The target is UPF0235 protein SCH01S_09_00140 from Sphingomonas.

Target sequence: MTTLWSHTPDGLLLTVCVTPKASRTAITGTTPLPDGRTALTVRLAAPPVDGAPNTELTTFLAKALGVPKSAITLASGQTARVKTLRIEGPAEAVAGRLCGALER

Starting sequence of the minibinder: SPYFKQLYRALVAGDRKAFVKVYKKLSKKERRRILRALFRAQRKEYEGGLSEKEYQRRLIMIVRVMEELGDSTFYQ

Co-folded model of the target and the binder:
């Protein structure tokens, strides 16, 4: 078990730290949080208007992790920079795609 | 299943070519069943002390084989 994700019965929880108004949407790495967790850092091209960053975040990660958009739920942080996502699916396959994306 | 053991051995050895050779023989139904078992076994090894680096290497290898073959077993 890493501090970046944790297993749930139906998949995994992933903590992300978002930066809106970027030139392009991308996973940029990881960053430690004050509470000891590690967050995935993601830049979002979407302007911070009417939930656009949250929609872009889930759409982007669904593609990157190989899951349907409906498999990703925003568990907390709707208006916060640090967000927790619940991702349904075979957790090891999702984690493998996440780790593979970070390795590149 | 003899395929499960062959895939597991190839995974531990880091032998992507051997893994792909066996994986291609599996039907879609067999892939779903065997991948679930294979992933569960890796999680149990990690919980039992397998290093994080080796655990991640094994997960990445499986996923990259699936990507190479255009395999979307868990979602289609």
């Amino acid at each position: 078990m890493t501090t970046l994700w944790s297993h749930t019965p139906d998949g995994l929880l992933l903590t992300v730290c978002v930066t809106p108004k970027a030139s392009r949407t991308a996973i940029t790495g990881t960053t430690p949080l004050p509470d000891g967790r590690t967050a995935l850092t993601v830049r979002l091209a979407a302007p911070p208007v009417d939930g656009a960053p949250n929609t872009e975040l889930t759409t982007f990660l669904a593609k990157a992790l190989g899951v349907p958009k409906s498999a990703i739920t925003l568990a907390s942080g709707q208006t916060a920079r640090v967000k927790t996502l619940r991702i349904e699916g075979p957790a090891e396959a999702v984690a493998g795609r996440l780790c593979g994306a970070l390795e590149r | 299943s003899p395929y499960f053991k062959q895939l597991y051995r190839a995974l531990v050895a880091g032998d992507r070519k051997a893994f792909v050779k066996v994986y291609k023989k599996l039907s879609k139904k067999e892939r779903r069943r065997i991948l679930r078992a294979l992933f569960r076994a890796q999680r149990k090894e990690y919980e039992g002390g397998l290093s994080e680096k080796e655990y991640q290497r094994r997960l990445i290898m499986i996923v990259r084989v699936m990507e190479e073959l255009g395999d979307s077993t868990f979602y289609q």

All structures here are predicted, and every statement about binding is computed from their interfaces rather than measured.

Once R43T+R64F is introduced, the binder is predicted to bind far more weakly, and it has no reliable placement on the target. In the parent, which is the best design so far, R43 on helix 3 lies against target H7 and forms a salt bridge with target E92. R64 on helix 4 pairs with target E103 and hydrogen-bonds to the backbone of target G100. Neither replacement is charged, so both salt bridges become impossible, but their separate costs are unknown.

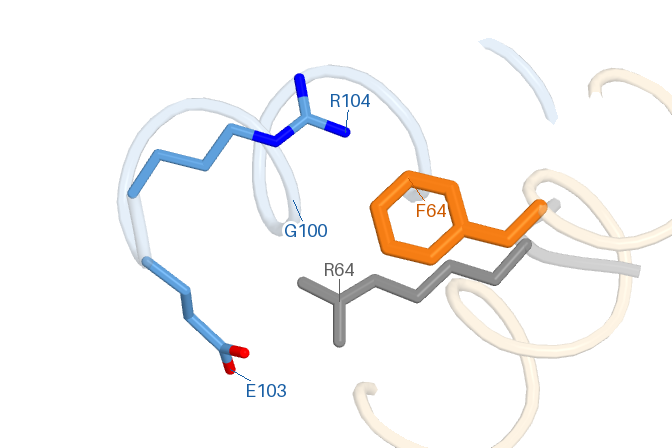
R64F near target G100, E103 and R104, with the old side chain in gray, the new one in orange and target residues in blue. Here and below, any dashes link polar atoms that lie close in one sampled model; the description keeps to bonds found in a majority of the models.

Predicted engagement of the target by the R43L+F74I variant wanes sharply, leaving the arrangement of the complex uncertain. Leucine cannot pair with target E92 as R43 does. In the binder's C-terminal loop, isoleucine replaces the broad ring that F74 rests on target P90 and A93. Either change could be responsible.

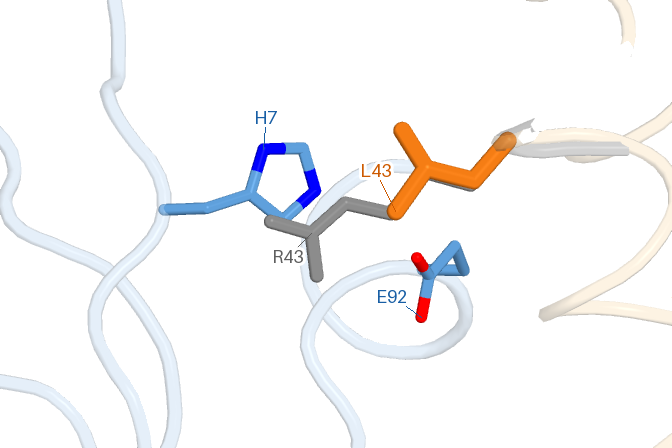
R43L near target H7 and E92, with the variant overlaid on the parent's pose.

Swap in E52L+I60H and the binder ends up much weaker in the prediction, with no dependable docking. Both positions are on helix 4, where the parent's E52 touches target T2 and I60 covers target C99, G100 and E103. Glycine leaves a flat spot on a helix that an aliphatic neighbor can cover closely, so a polar histidine ring may suit it poorly. E52L could also contribute.

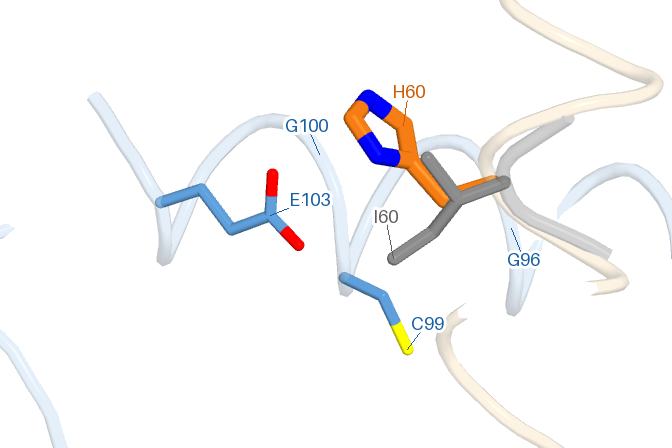
I60H beside target G96, C99, G100 and E103.

In silico, the R36L+E52Q variant's affinity improves over the parent. On helix 3, R36 has no consistent partner, whereas L36 meets target P90, whose nonpolar ring is a natural match for leucine. Q52 gives up the contact with target T2. Elsewhere, binder Y75 reaches target G89, while binder Y46, V63 and E67 lose their packing against target M1, A93 and R97, respectively. The new leucine contact is a plausible source of the gain, though it is not tested alone. This variant becomes the parent.

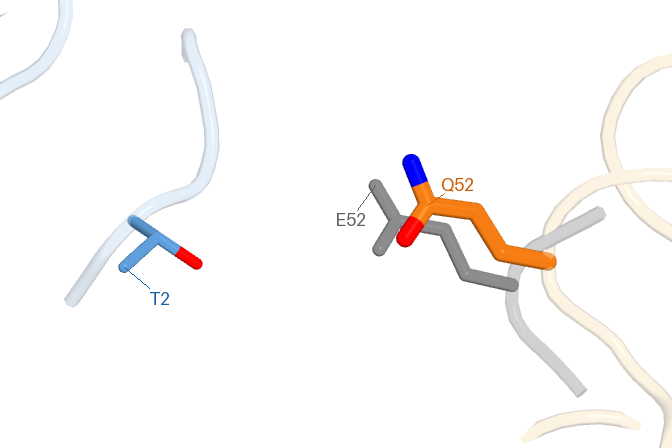
E52Q next to target T2.

Once R43L+D71K is introduced, the modelled binder becomes weaker. R43 in this parent both hydrogen-bonds to target H7 and pairs with target E92, while leucine keeps only a nonpolar contact with E92. In the C-terminal loop, D71 grazes target R97, and K71 grazes target G66 and R97. Binder L59 gains a contact with target G96. The lost polar bonds may matter, but so may putting a positive charge near the target's arginine.

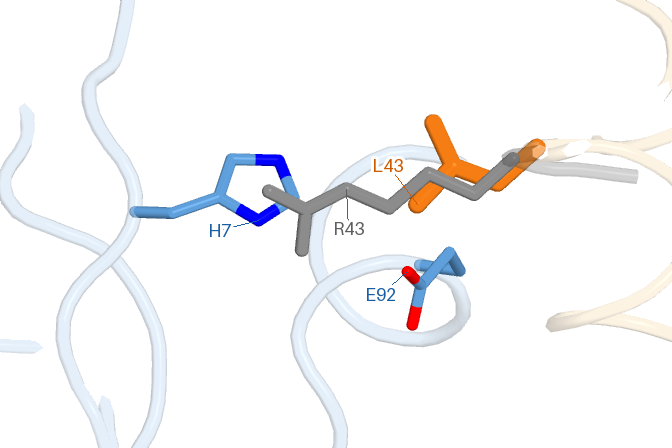
R43L beside target H7 and E92.

Computed engagement of the target by the R64P+E67D variant falls steeply, and no trustworthy complex emerges. Proline removes the bonds from R64 to target G100 and E103 and, lacking a backbone NH, is likely to distort helix 4. On the same helix, aspartate shortens the side chain with which E67 reaches target R104 for a salt bridge. Folding and contacts may both suffer.

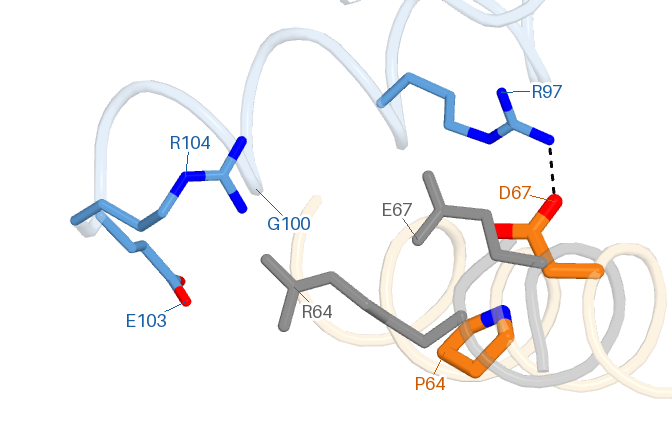
R64P+E67D with target R97, G100, E103 and R104.

Swap in R43V and the binder is expected to bind about as well as the parent, which stays in place. Valine still touches target E92 but loses the salt bridge and all contact with target H7. This single mutation shows that the arginine's polar bonds are dispensable here, perhaps because water competes for them. Their loss alone is therefore a poor explanation for the earlier declines involving position 43.

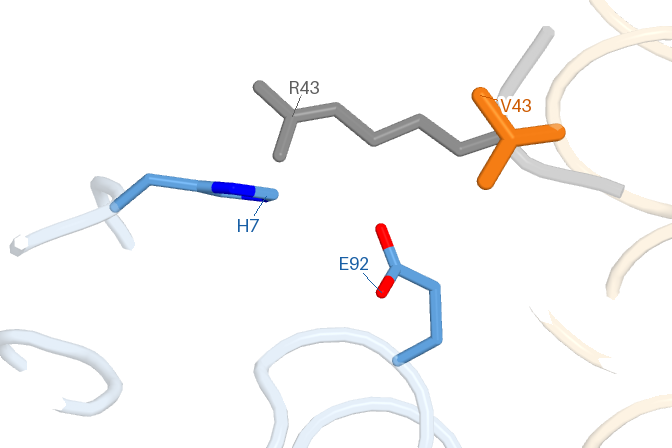
R43V beside target H7 and E92.

In silico, the F39E+Y55R variant's affinity drops far below the parent's, and its position on the target is unresolved. F39 on helix 3 lies across target E92 and A93, while Y55 on helix 4 only brushes E92. Glutamate would replace an aromatic surface with a negative charge beside another negative charge. That is a likely problem, although the arginine's part cannot be separated out.

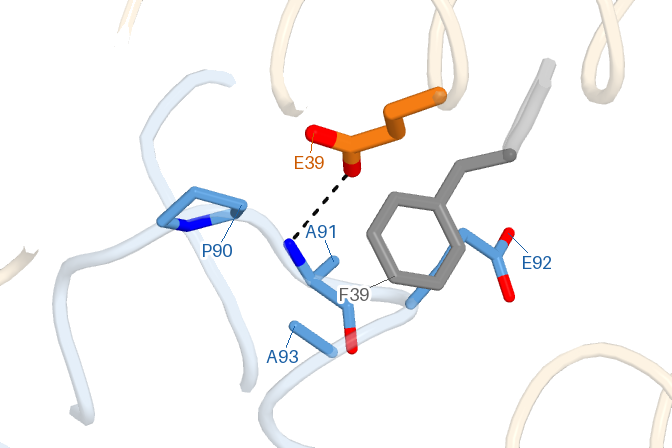
F39E near target P90, A91, E92 and A93.

Once S72N is introduced, the binder is predicted to bind more tightly. Neither serine nor asparagine at this C-terminal loop position keeps a lasting contact with the target, so the contacts do not explain the gain. Asparagine readily adopts turn conformations and might favor the loop shape that presents binder F74 and Y75, but that is conjecture. S72N is carried forward.

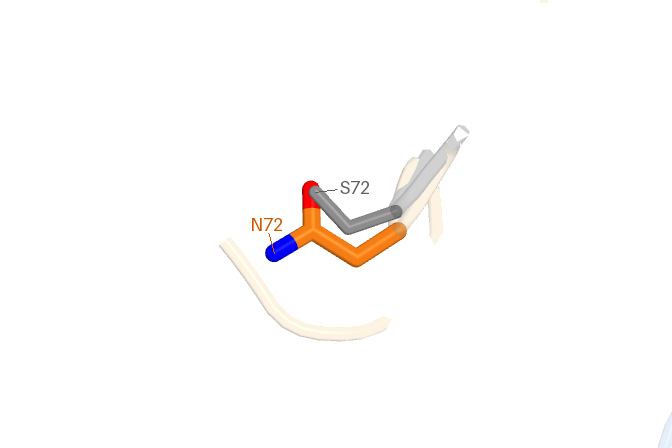
S72N, with no target residue close enough to be drawn.

Modelled engagement of the target by the R43E+V63S variant wanes. E43 loses the bonds to target H7 and E92 and sets a like charge near E92. On helix 4, S63 preserves the valine's contacts with target G96 and R97 and adds a hydrogen bond to the G96 backbone. Binder L59 also comes against target E92. Charge repulsion or the loss of valine's nonpolar bulk may outweigh these additions. An extra hydrogen bond does not guarantee a better design.

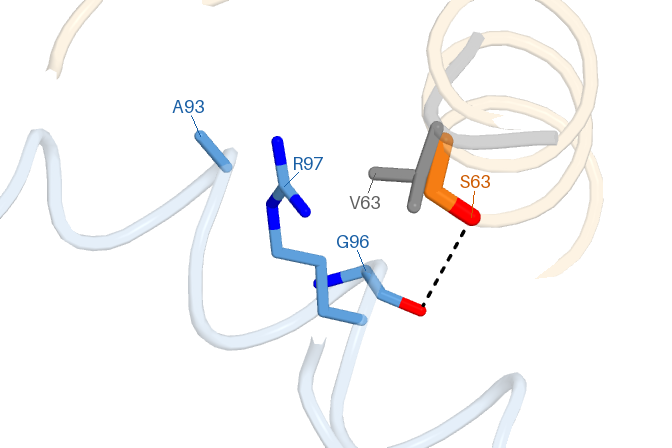
V63S beside target A93, G96 and R97.

Swap in F4Y+R64N and the binder ends up with lower predicted affinity. Position 4 on helix 1 stays out of the interface with either ring. The short, neutral N64 merely skims target R104, losing the arginine's hold on target G100 and E103. It also removes a like-charge pairing with R104, and binder L59 and V63 gain contacts with target E92 and A93, but these apparently do not compensate. R64N is the likelier cause.

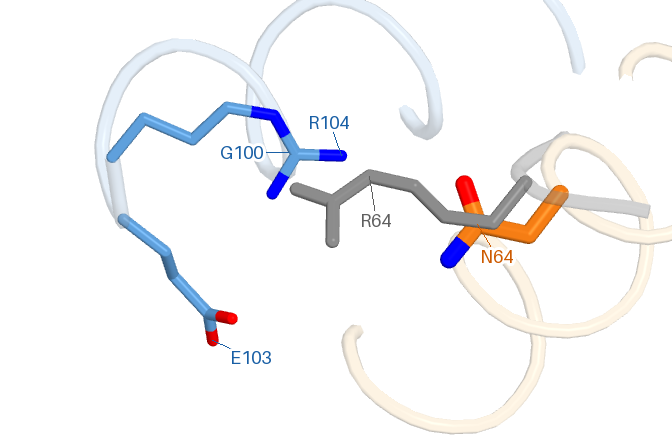
R64N near target G100, E103 and R104.

In silico, the Y46F+L59E variant's affinity declines greatly relative to the parent, without a credible binding geometry. Y46 on helix 3 only just reaches target T2, and phenylalanine removes nothing but its hydroxyl. L59 on helix 4 sits lightly against target E92, A95 and G96. Glutamate there would face an acid and a small nonpolar patch, so even a light contact may be a poor place for charge. The pair leaves this unproven.

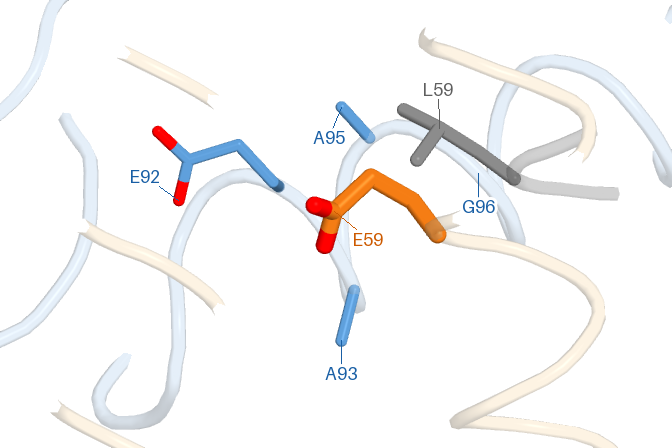
L59E near target E92, A93, A95 and G96.

Once I62V is introduced, the binder's computed affinity weakens. This helix 4 position has no persistent target contact before or after. Even so, binder Y75 loses touch with target A71, and binder L59 gains a contact with target E92. Removing one carbon may loosen the binder's own packing and shift the residues that do face the target.

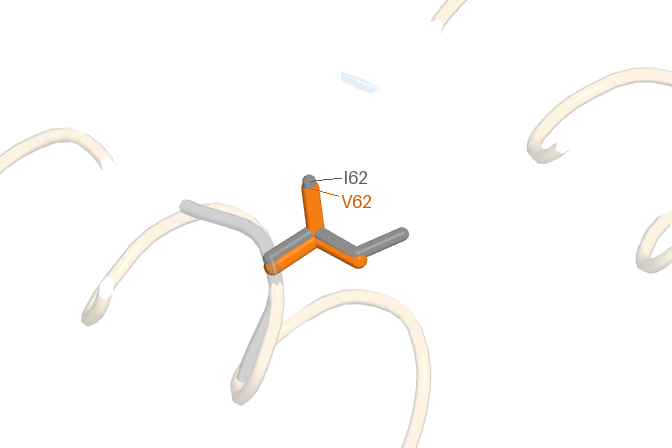
I62V, with no target residue near enough to show.

Predicted engagement of the target by the F4Y+Q56I variant intensifies. Y4 again stays clear of the target. On helix 4, Q56 touches target C99, while I56 keeps that contact and adds target M1. A hydrophobic side chain suits these two nonpolar, sulfur-containing residues better than an amide should. Q56I is thus the likelier contributor, though it is not isolated, and both mutations pass into the new parent.

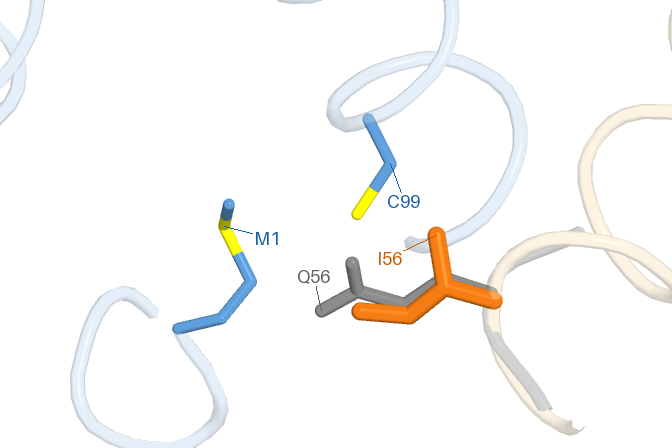
Q56I with target M1 and C99.

Swap in F74M and the binder ends up weaker in the model. The loop's phenylalanine spans target P90 and A93, but methionine reaches only P90. Hydrophobicity alone appears insufficient: a broad, rigid ring probably covers this patch better than a narrow, flexible chain. That reading also fits the earlier decline with R43L+F74I.

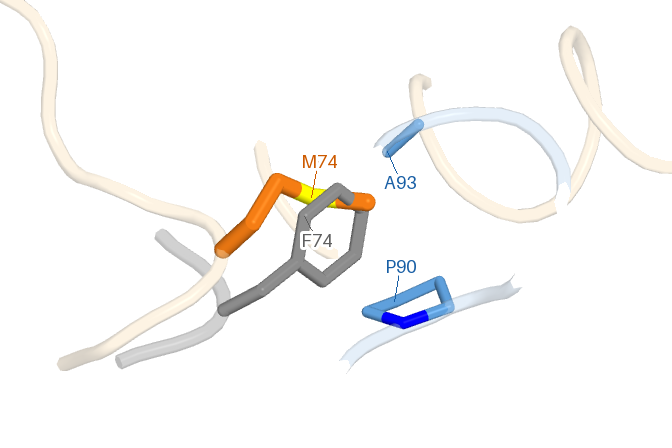
F74M beside target P90 and A93.

In silico, the R43P+I56W variant's affinity falls far short of the parent's, and the prediction cannot place it with confidence. Proline gives up the arginine's contacts with target H7 and E92 and may kink helix 3. Tryptophan may be too bulky for the space where I56 meets target M1 and C99. Since valine is tolerated at 43, helix distortion or crowding seems a better explanation than the missing salt bridge.

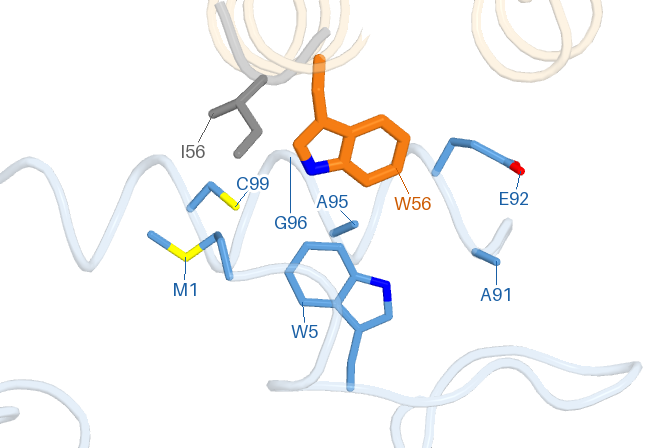
I56W near target M1, W5, A91, E92, A95, G96 and C99, with the variant overlaid on the parent's pose.

Once M66E is introduced, the binder is predicted to be neither tighter nor weaker. On helix 4, the methionine's glancing contact with target R97 becomes a salt bridge. Binder N72 also gains hydrogen bonds to target R97 and the backbone of target G66. The cost of drawing these polar groups out of water may cancel the benefit. The parent is retained.

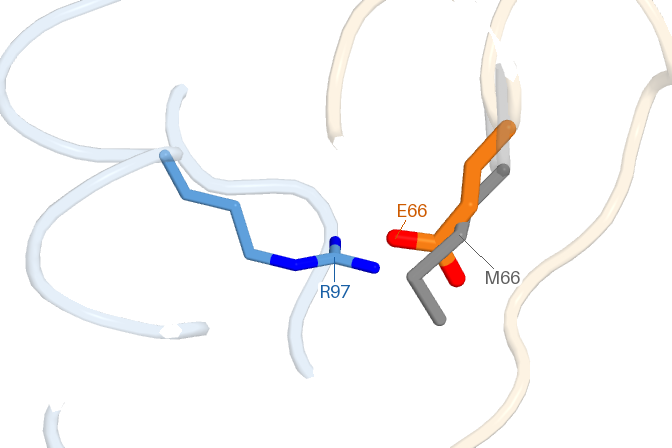
M66E next to target R97.

Computed engagement of the target by the D71G+Y75L variant wanes markedly. In the parent's loop, Y75 lies against target V67, P68, E88 and G89 and hydrogen-bonds to the E88 backbone. Leucine touches target G66, V67 and P68 but no longer reaches E88 or G89. Binder G71 skirts target R97 much as aspartate does, though it may make the loop floppier. Binder R64 loses its packing against target G100, while binder L59 gains a contact with target E92 and binder E67 a salt bridge with target R97. Losing the tyrosine's reach is a plausible cause, with glycine possibly adding to it.

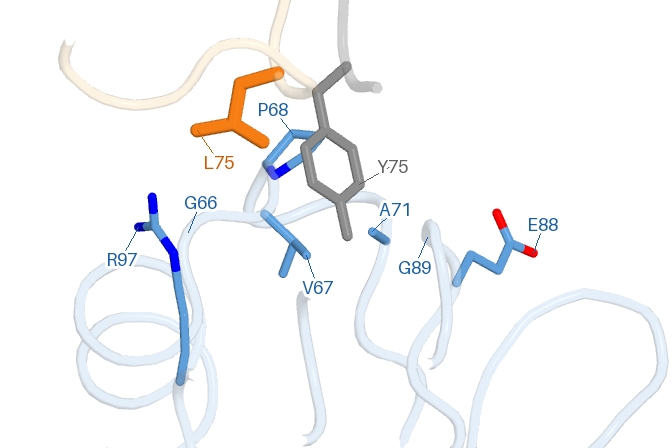
Y75L among target G66, V67, P68, A71, E88, G89 and R97.

Swap in K17E and the binder's expected affinity stays about level with the parent's. This helix 2 position makes no regular contact with the target under either charge, which is consistent with the reversal having little effect. The mutation is not kept.

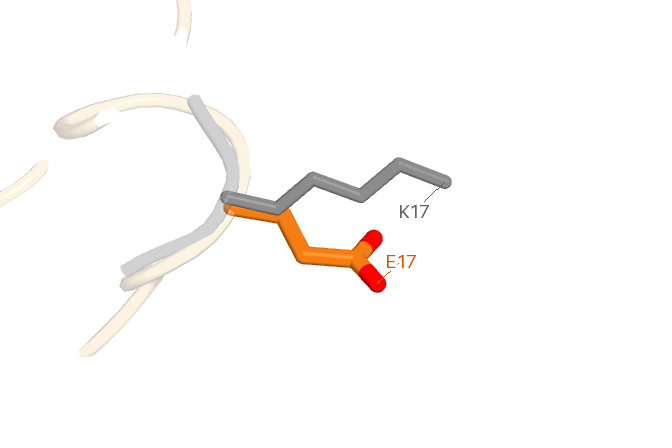
K17E, with no target residue close enough to appear.

The best design overall is the parent established by F4Y+Q56I, which also carries R36L+E52Q and S72N. It is predicted to bind far better than the starting design, and its interface is modelled with confidence.

Final sequence: SPYYKQLYRALVAGDRKAFVKVYKKLSKKERRRILLALFRAQRKEYEGGLSQKEYIRRLIMIVRVMEELGDNTFYQ

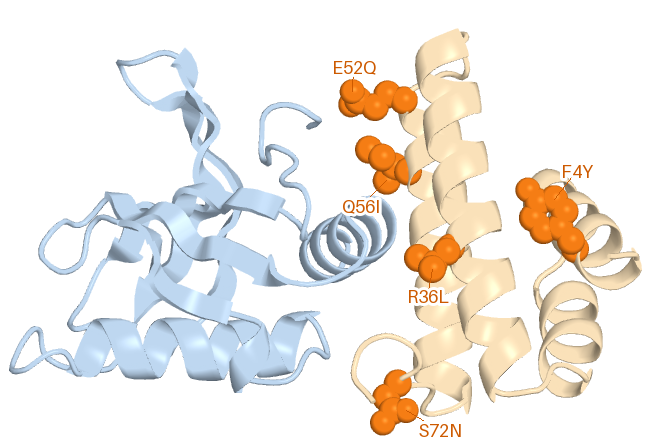
The whole final complex, with the target in pale blue, the binder in pale orange and side chains that differ from the start as orange spheres.

For this target, the predictions favor nonpolar cover along the helix running from E92 to E103 and on the loops beside it. Binder F39, L59, I60 and V63 line that helix, with the last three over its glycines G96 and G100. Aliphatic side chains at binder positions 36 and 56 reach target P90 and the M1 and C99 patch, and each arrives in an improved variant, albeit with a second mutation. The binder's C-terminal loop appears to need aromatic rings: F74 to span target P90 and A93, and Y75 to link the target's V67 and P68 with its E88 and G89. Away from direct contact, the predictions prefer asparagine to serine at 72 and isoleucine to valine at 62.

Among the charged residues, binder R64 looks most worth keeping for its bonds to target G100 and E103, although it is only ever changed in pairs. Binder E67 sits nearby and pairs with target R104. Other salt bridges count for little in the predictions, since position 43 accepts valine and glutamate at 66 brings no gain. The variants that fare worse suggest avoiding acids at binder positions 39, 43 and 59 near target E92, polar replacements at 60 and 63, tryptophan at 56, and proline within the binding helices. These cautions all come from paired mutations, so they are less certain than the lessons of single changes.